User: The target is an ASCH domain-containing protein from Sphingomonadales.

Target sequence: MKEGLLLANNDVLISIEPRFYDSIVSGEKTVELRRRAPRIAPGSRIWLYCKSPVATISAVCELRDSETLPVSDLWRRHGKQLAITKSEFDVYLQNRREATALLLNEVQTLENPVGLAQARSMRLNFQPPQFFMRLHNGCKLTTHLEHAIS

Starting minibinder: SREQFEALTKVLMSRIAELEREGKPLSPDDFQTLEQLINVIVFSPESEEFYKEMQKELEKMPPKFRKEVKKNLEEFVKEYREELQ

Predicted complex (target, then binder):
């Protein structure tokens, strides 16, 4: 049971800068880059919070796979899908040996995006995650998000 | 931030007192509050400080809630300890 929970599909919420969010929704960016590996199982549903000034949960996708690779391998394999320049990539990963690629699948915008104020009405003291946050099944926010898709 | 940590801690402790009076377990929404609090503890610049303060708050909890909250906190810290470094 406990080991199965580590592999269970749990919803997660991650925060994305508006320009990268736009690239994800357009389909230009299908790989999200992180300096450190979040432990998100393939098949997990990922909700995307677009940071200020948008300040909304407005898209959802699925994690296809997660790869922790040496920085040079990561650029070689996924550079075109990161939707960033080599210069931006190098600055972001400066002084790191490895980084993590989150391969995103089935990105879709929500018909009913959830603004920060609305999220706070459903979850006292809601704050967008600094890295990632698991969304627990059965809580008010998660239940609302499931209905916000369409 | 210090404000986020204090607000979330207050919410959790108030809920635990209420649940103890009612003889009820943590709900999914209570676990979400805990998840958010743990996030603040682990990923804030003040992480070491908040972690120590939370250990003190744990001692104030009724035993069964203390065990459950401590388990969730320690499992998360163990899993994401490298994120603190």
């Amino acid at each position: 049971m406990k080991e199965g929970l580590l592999l269970a599909n749990n919803d997660v919420l991650i925060s994305i800068e508006p320009r990268f969010y736009d690239s994800i929704v357009s389909g230009e960016k299908t790989v999200e880059l992180r300096r450190r590996a979040p432990r998100i199982a393939p098949g997990s549903r990922i909700w995307l919070y677009c940071k200020s000034p948008v300040a909304t949960i407005s898209a959802v996708c699925e994690l296809r796979d997660s790869e922790t690779l040496p920085v040079s391998d990561l650029w070689r394999r996924h550079g075109k899908q990161l939707a960033i320049t080599k210069s931006e990539f190098d600055v972001y990963l400066q002084n790191r040996r490895e980084a993590t690629a989150l391969l995103l699948n089935e990105v879709q915008t929500l018909e009913n995006p959830v603004g920060l104020a609305q999220a706070r009405s459903m979850r006292l003291n809601f704050q967008p995650p600094q890295f990632f946050m698991r969304l627990h099944n059965g809580c008010k926010l998660t239940t609302h998000l499931e209905h916000a898709i369409s | 931030s210090r404000e986020q940590f204090e607000a979330l801690t207050k919410v959790l402790m108030s809920r635990i007192a209420e649940l103890e009076r009612e003889g009820k377990p943590l709900s999914p929404d209570d676990f979400q509050t805990l998840e958010q609090l743990i996030n603040v503890i682990v990923f804030s610049p003040e992480s070491e400080e908040f972690y120590k303060e939370m250990q003190k708050e744990l001692e104030k909890m009724p035993p069964k809630f203390r065990k459950e909250v401590k388990k969730n906190l320690e499992e998360f810290v163990k899993e994401y300890r490298e994120e603190l470094q």

Binding outcomes here are computed from predicted structures, and nothing is measured.

What happens with Asp29 to Glu and Glu35 to Asn, in the binder's helix 2?

Reply: Asp29 forms a salt bridge with target Arg123 and contacts Cys139 and Lys140, while Glu35 bonds to target Arg134 and His136. The mutant is predicted to be very harmful. No reliable pose emerges, perhaps because two polar anchors change at once. The starting sequence remains the working design.

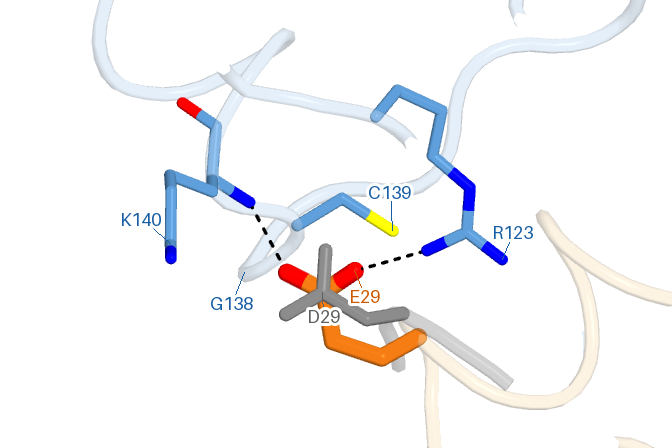
Asp29 to Glu, with the old side chain gray, the new one orange, and target residues including Arg123 and Lys140 blue. Here and below, any dashes link polar atoms that lie close in one sampled model; the text goes by what most predictions agree on, which may be fewer bonds.

User: What about Gln32 to His, in the same helix?

Reply: Gln32 lies against target Arg123, Leu135 and Cys139 and hydrogen-bonds to the backbone of Arg134 and His136. Predicted affinity is far lower, with no dependable placement of the binder. A rigid ring probably cannot reproduce the bonds of glutamine's flexible amide.

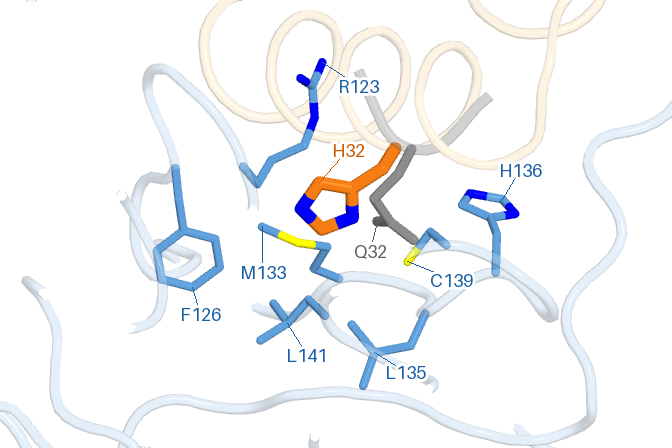
Gln32 to His beside target Arg123, Leu135 and His136.

User: And Phe43 to Tyr, in a loop, with Glu82 to Ile in helix 4?

Reply: Phe43 rests on target Phe131, and Glu82 grazes target Arg36. The pair is predicted to be harmful. Tyr43 adds target Gln130 and Ile82 stays peripheral, but binder Tyr80 loses its packing against target Arg39, and binder Glu83 its backbone bond to Arg36. Those losses may outweigh the gain.

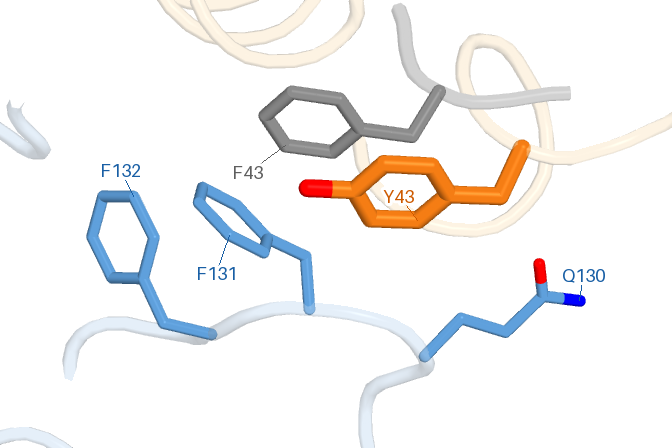
Phe43 to Tyr with target Gln130, Phe131 and Phe132.

User: How does Phe31 to Leu fare, in helix 2?

Reply: Phe31 leans on target His136. This swap is predicted to be helpful and enters the working design. Leu31 keeps that contact, while binder Phe43 gains target Gln130 and binder Glu83 loses its backbone bond to target Arg36. A smaller hydrophobic group may fit more easily, though the contacts offer no clear explanation.

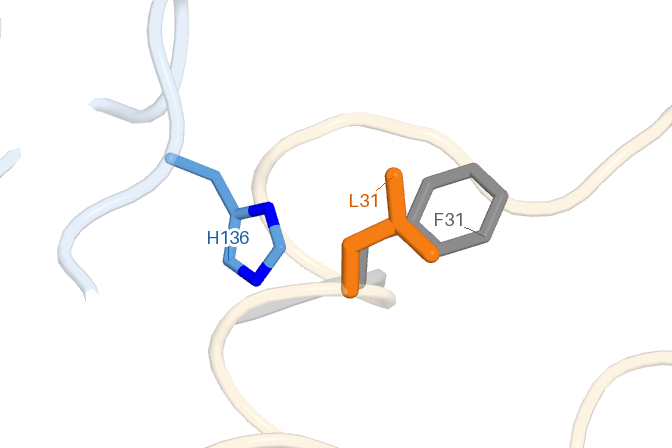
Phe31 to Leu beside target His136.

User: What about Leu8 to Tyr in helix 1, with Glu83 to Phe in helix 4?

Reply: Leu8 touches target Asn125, and Glu83 meets target Arg36 and Phe131. Predicted affinity is about the same, so neither swap is kept. Tyr8 bonds to Asn125's backbone as binder Gln36 loses its own bond there, possibly an even trade. Phe83 touches only Arg36.

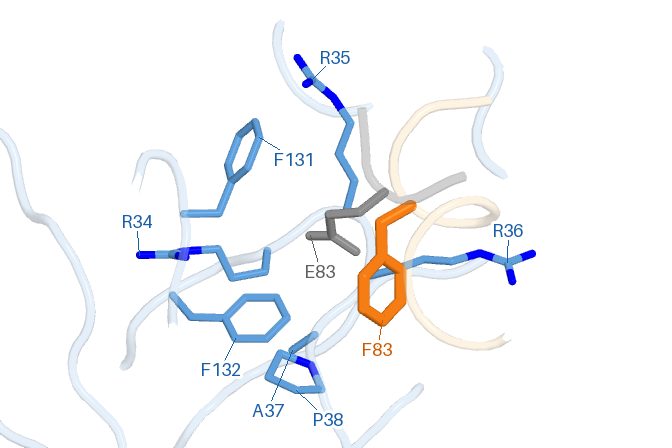
Glu83 to Phe near target Arg36, Pro38 and Phe131.

User: And Gln36 to Trp with Asn39 to Ile, both in helix 2?

Reply: Gln36 bonds to target Arg123 and the Asn125 backbone and touches Phe126 and Met133. Asn39 bonds to the backbone of target Phe132. The mutant has lower predicted affinity. Trp36 lies against Asn125, Phe126 and Met133, and Ile39 against Met133, but neither hydrogen-bonds to the target. Hydrophobic contact seems a poor substitute here.

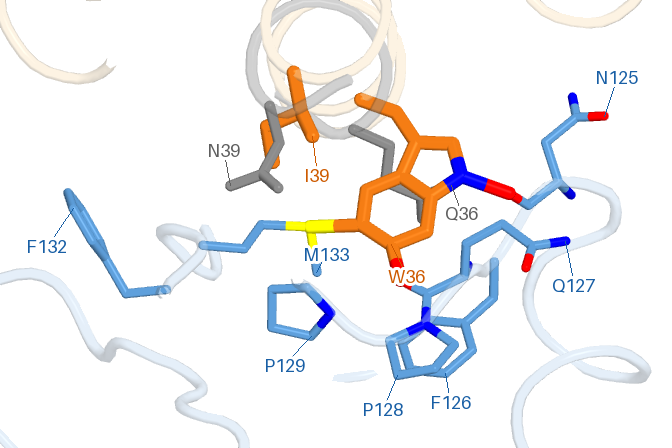
Gln36 to Trp and Asn39 to Ile with target Asn125, Phe132 and Met133.

User: What do Glu79 to Val and Leu84 to Trp do in helix 4?

Reply: Glu79 has a salt bridge with target Arg39 and a backbone bond to Arg36, while Leu84 hardly reaches target Gln130 and Phe131. The pair is predicted to be harmless, with no real gain, and is not kept. Val79 retains only packing against Arg39, and Trp84 settles on Phe131, which may offset the lost bonds.

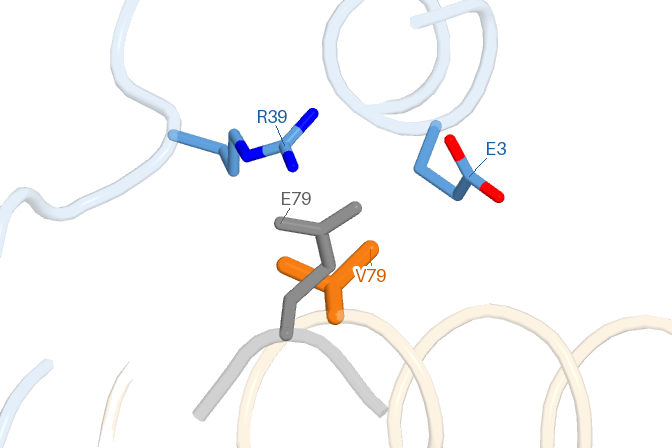
Glu79 to Val with target Glu3 and Arg39.

User: How about Leu8 to Gln, with Pro28 to Arg in helix 2?

Reply: Leu8 contacts target Asn125, and Pro28 sits against target Gly138 and Cys139. Predicted affinity is much lower. Gln8 and Arg28 bond to the backbones of target Asn125 and Asn137 respectively, but binder Asp29 loses its salt bridge and backbone bond to target Arg123. That anchor probably matters more than the added bonds.

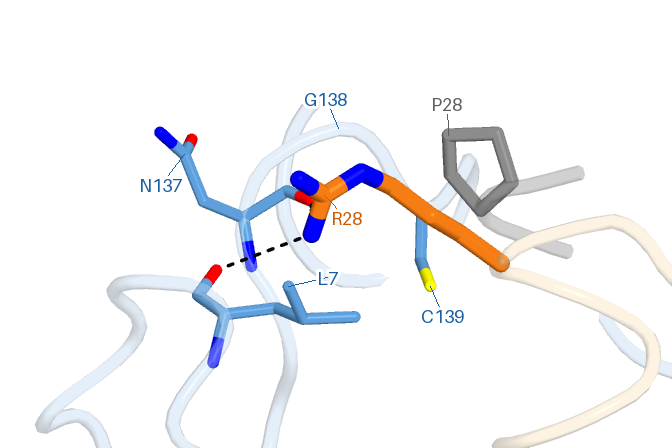
Pro28 to Arg near target Asn137, Gly138 and Cys139.

User: What about Phe43 to Pro, with Phe76 to Arg in helix 4?

Reply: Phe43 touches target Gln130 and Phe131, and Phe76 rests on target Arg134. Together the swaps are predicted to be helpful, and both join Leu31 in the working design. Pro43 keeps only Gln130. Arg76 bonds to the backbone of target Phe132, despite lying near the like-charged Arg134, whose salt bridge passes from binder Glu35 to Glu79. These new bonds may explain the gain, but neither swap is tested alone.

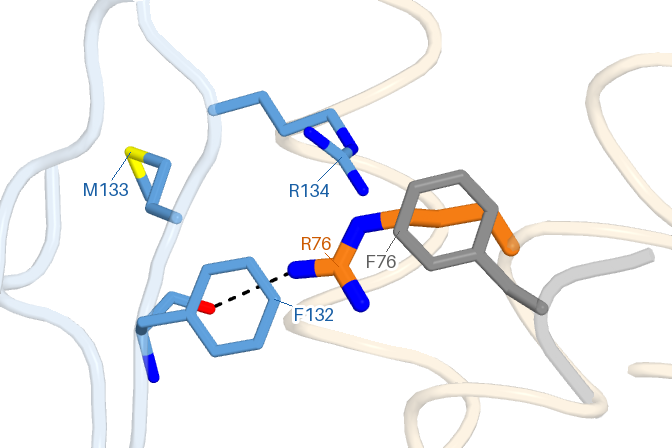
Phe76 to Arg with target Phe132, Met133 and Arg134.

User: And Glu35 to Lys, with Glu68 to Arg in helix 4?

Reply: Glu35 contacts target Met133 and bonds to the Arg134 backbone, while Glu68 only brushes target Glu3. This mutant is predicted to be severely harmful and has no convincing pose. Reversing two negative charges plausibly creates repulsion from this arginine-rich surface.

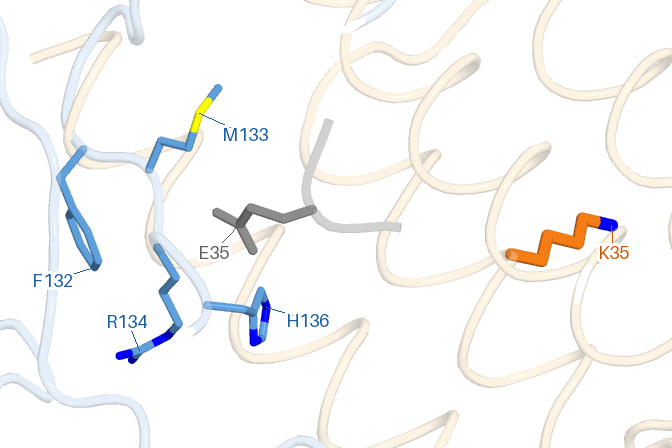
Glu35 to Lys, overlaid on the earlier design's pose, with target Met133, Arg134 and His136.

User: What does Gln36 to Lys do alone?

Reply: Gln36 now bonds to target Arg123 and the Leu124 backbone. Predicted affinity is lower. The binder shifts, with Lys36 bonding to target Asn125 and touching Gln127 and Met133, while binder Asp29 and Gln32 lose contacts with Arg123. Like tryptophan, lysine cannot accept a side-chain hydrogen bond from arginine, which may be the shared problem.

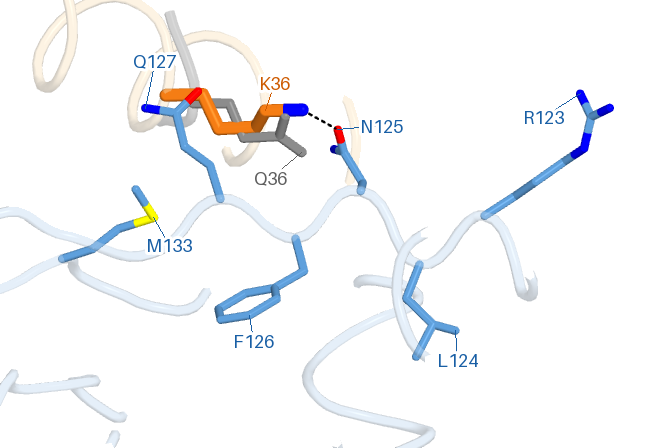
Gln36 to Lys among target Arg123, Asn125, Gln127 and Met133.

User: How about Pro28 to Tyr and Thr33 to Glu, in helix 2?

Reply: Pro28 fits against target Gly138 and Cys139, and Thr33 hydrogen-bonds to target Arg123. The result is far lower predicted affinity, without a trustworthy pose. Glutamate could in principle pair with arginine, but one or both larger side chains may disturb the fit around Arg123.

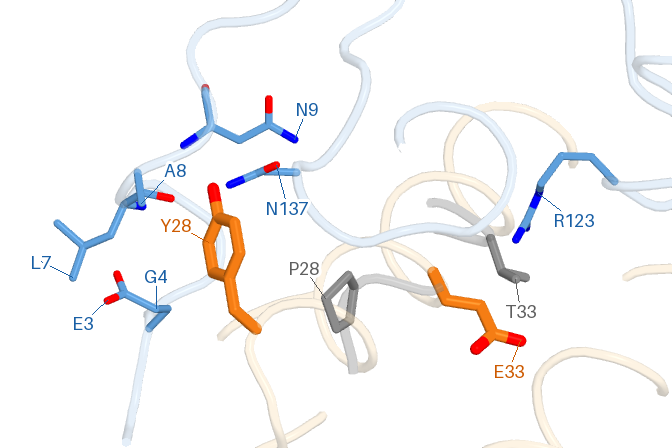
Pro28 to Tyr and Thr33 to Glu, overlaid on the earlier design's pose, with target Arg123 and Asn137.

User: What about Arg76 to Leu with Glu79 to Lys?

Reply: Arg76 contacts target Phe132 and Arg134, while Glu79 touches target Arg39 and pairs with Arg134. The combination is predicted to be very harmful. Leu76 makes no lasting contact, and Lys79 only rests on Phe132. Losing a backbone bond and a salt bridge is a likely cause.

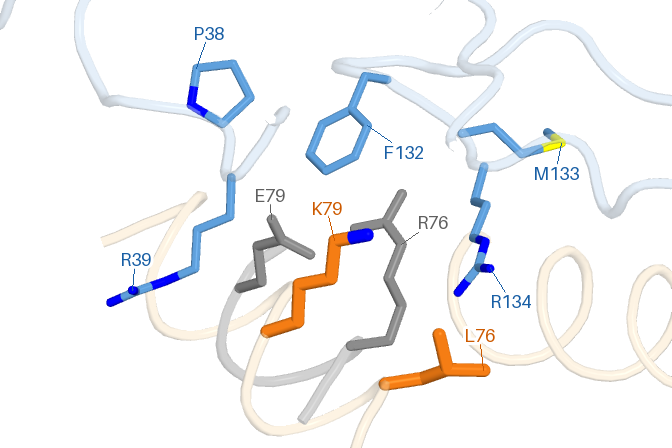
Arg76 to Leu and Glu79 to Lys with target Arg39, Phe132 and Arg134.

User: And Arg76 to Asp with Glu83 to Pro?

Reply: Arg76 bonds to the backbone of target Phe132 and lies against Arg134, and Glu83 also touches Phe132. Predicted affinity comes out lower. Asp76 scarcely reaches Arg134 despite its complementary charge, and Pro83 has no stable target contact. Aspartate may be too short, and proline may distort the helix.

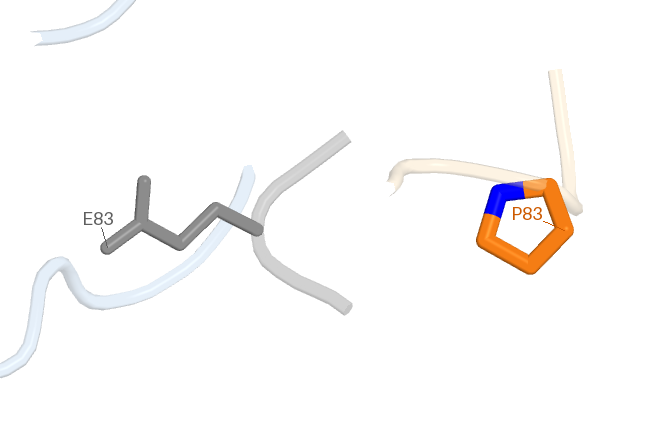
Glu83 to Pro, with the old binder overlaid on the new pose and no target residue close enough to draw.

User: What happens with Asn39 to Gln and Glu83 to Gln?

Reply: Asn39 now touches target Met133, and Glu83 target Phe132. The pair is predicted to be helpful, and the working design takes both. Gln39 adds a bond to the Phe132 backbone. Gln83 bonds to the backbone of target Ala37 and nestles against Pro38, Phe131 and Phe132. Long, neutral amides seem suited to reaching these backbone groups, though the credit cannot be divided.

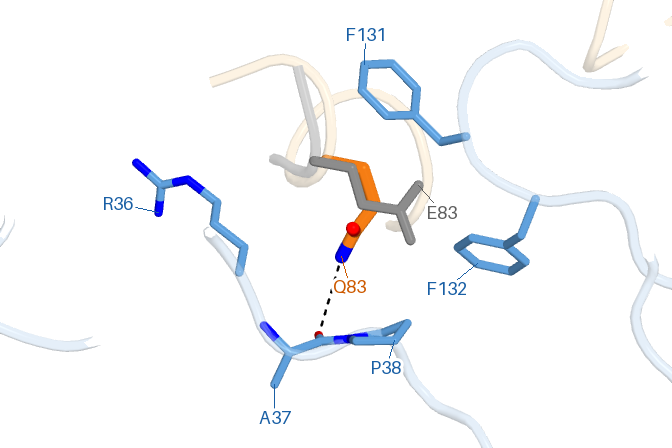
Glu83 to Gln with target Ala37, Pro38, Phe131 and Phe132.

User: How about Glu35 to Asp, with Tyr80 to Trp in helix 4?

Reply: Glu35 touches target Met133 and bonds to the Arg134 backbone, while Tyr80 lies on target Phe132. Predicted affinity is much lower. Asp35 bonds to target His136 instead, and Trp80 contacts both Phe131 and Phe132. Reach may matter at binder position 35 as well as charge, although the bulkier tryptophan could also contribute.

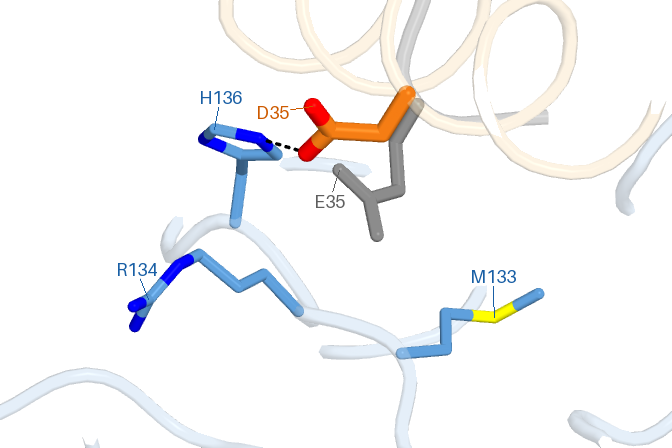
Glu35 to Asp beside target Met133, Arg134 and His136.

User: Which design is best overall?

Reply: It is the working design carrying Phe31 to Leu, Asn39 to Gln, Phe43 to Pro, Phe76 to Arg and Glu83 to Gln. Its predicted affinity is far higher than the starting binder's, and its interface is modelled with confidence.

Final sequence: SREQFEALTKVLMSRIAELEREGKPLSPDDLQTLEQLIQVIVPSPESEEFYKEMQKELEKMPPKFRKEVKKNLEERVKEYREQLQ

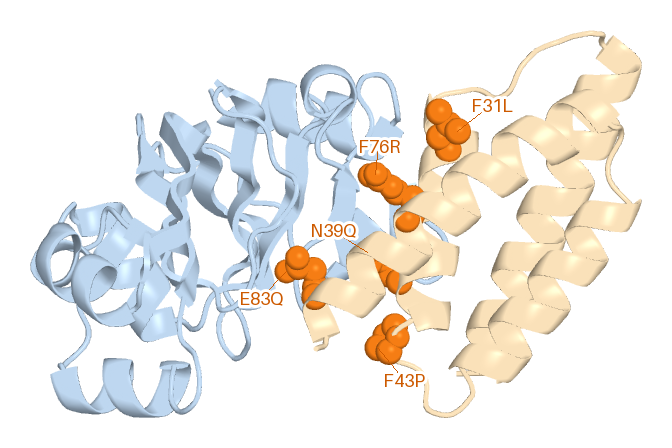
The whole final complex, with the target pale blue, the binder pale orange and side chains that differ from the start as orange spheres.

User: What does this target want from a binder?

Reply: The predictions favor a polar helix 2 that holds target Arg123 and bonds to exposed backbone. Binder Asp29, Thr33 and Gln36 engage Arg123, while Gln32, Glu35 and Gln39 bond along the target backbone from Phe132 to His136. Compact Pro28 and Leu31 on the binder supply packing alongside.

In helix 4, they favor Arg76 against target Arg134, an acidic Glu79 pairing with that same residue, an aromatic Tyr80 on target Phe132, and Gln83 reaching the backbone of target Ala37. Much of this evidence comes from paired swaps, so individual roles remain tentative.

They argue against bulk at binder position 28, replacing the glutamines at 32 and 36, and shortening Glu35 or reversing its charge. Negative charge alone is no recipe for this arginine-rich site: predicted binding tends to be strongest when side chains reach the target's backbone and leave the bonds to Arg123 intact.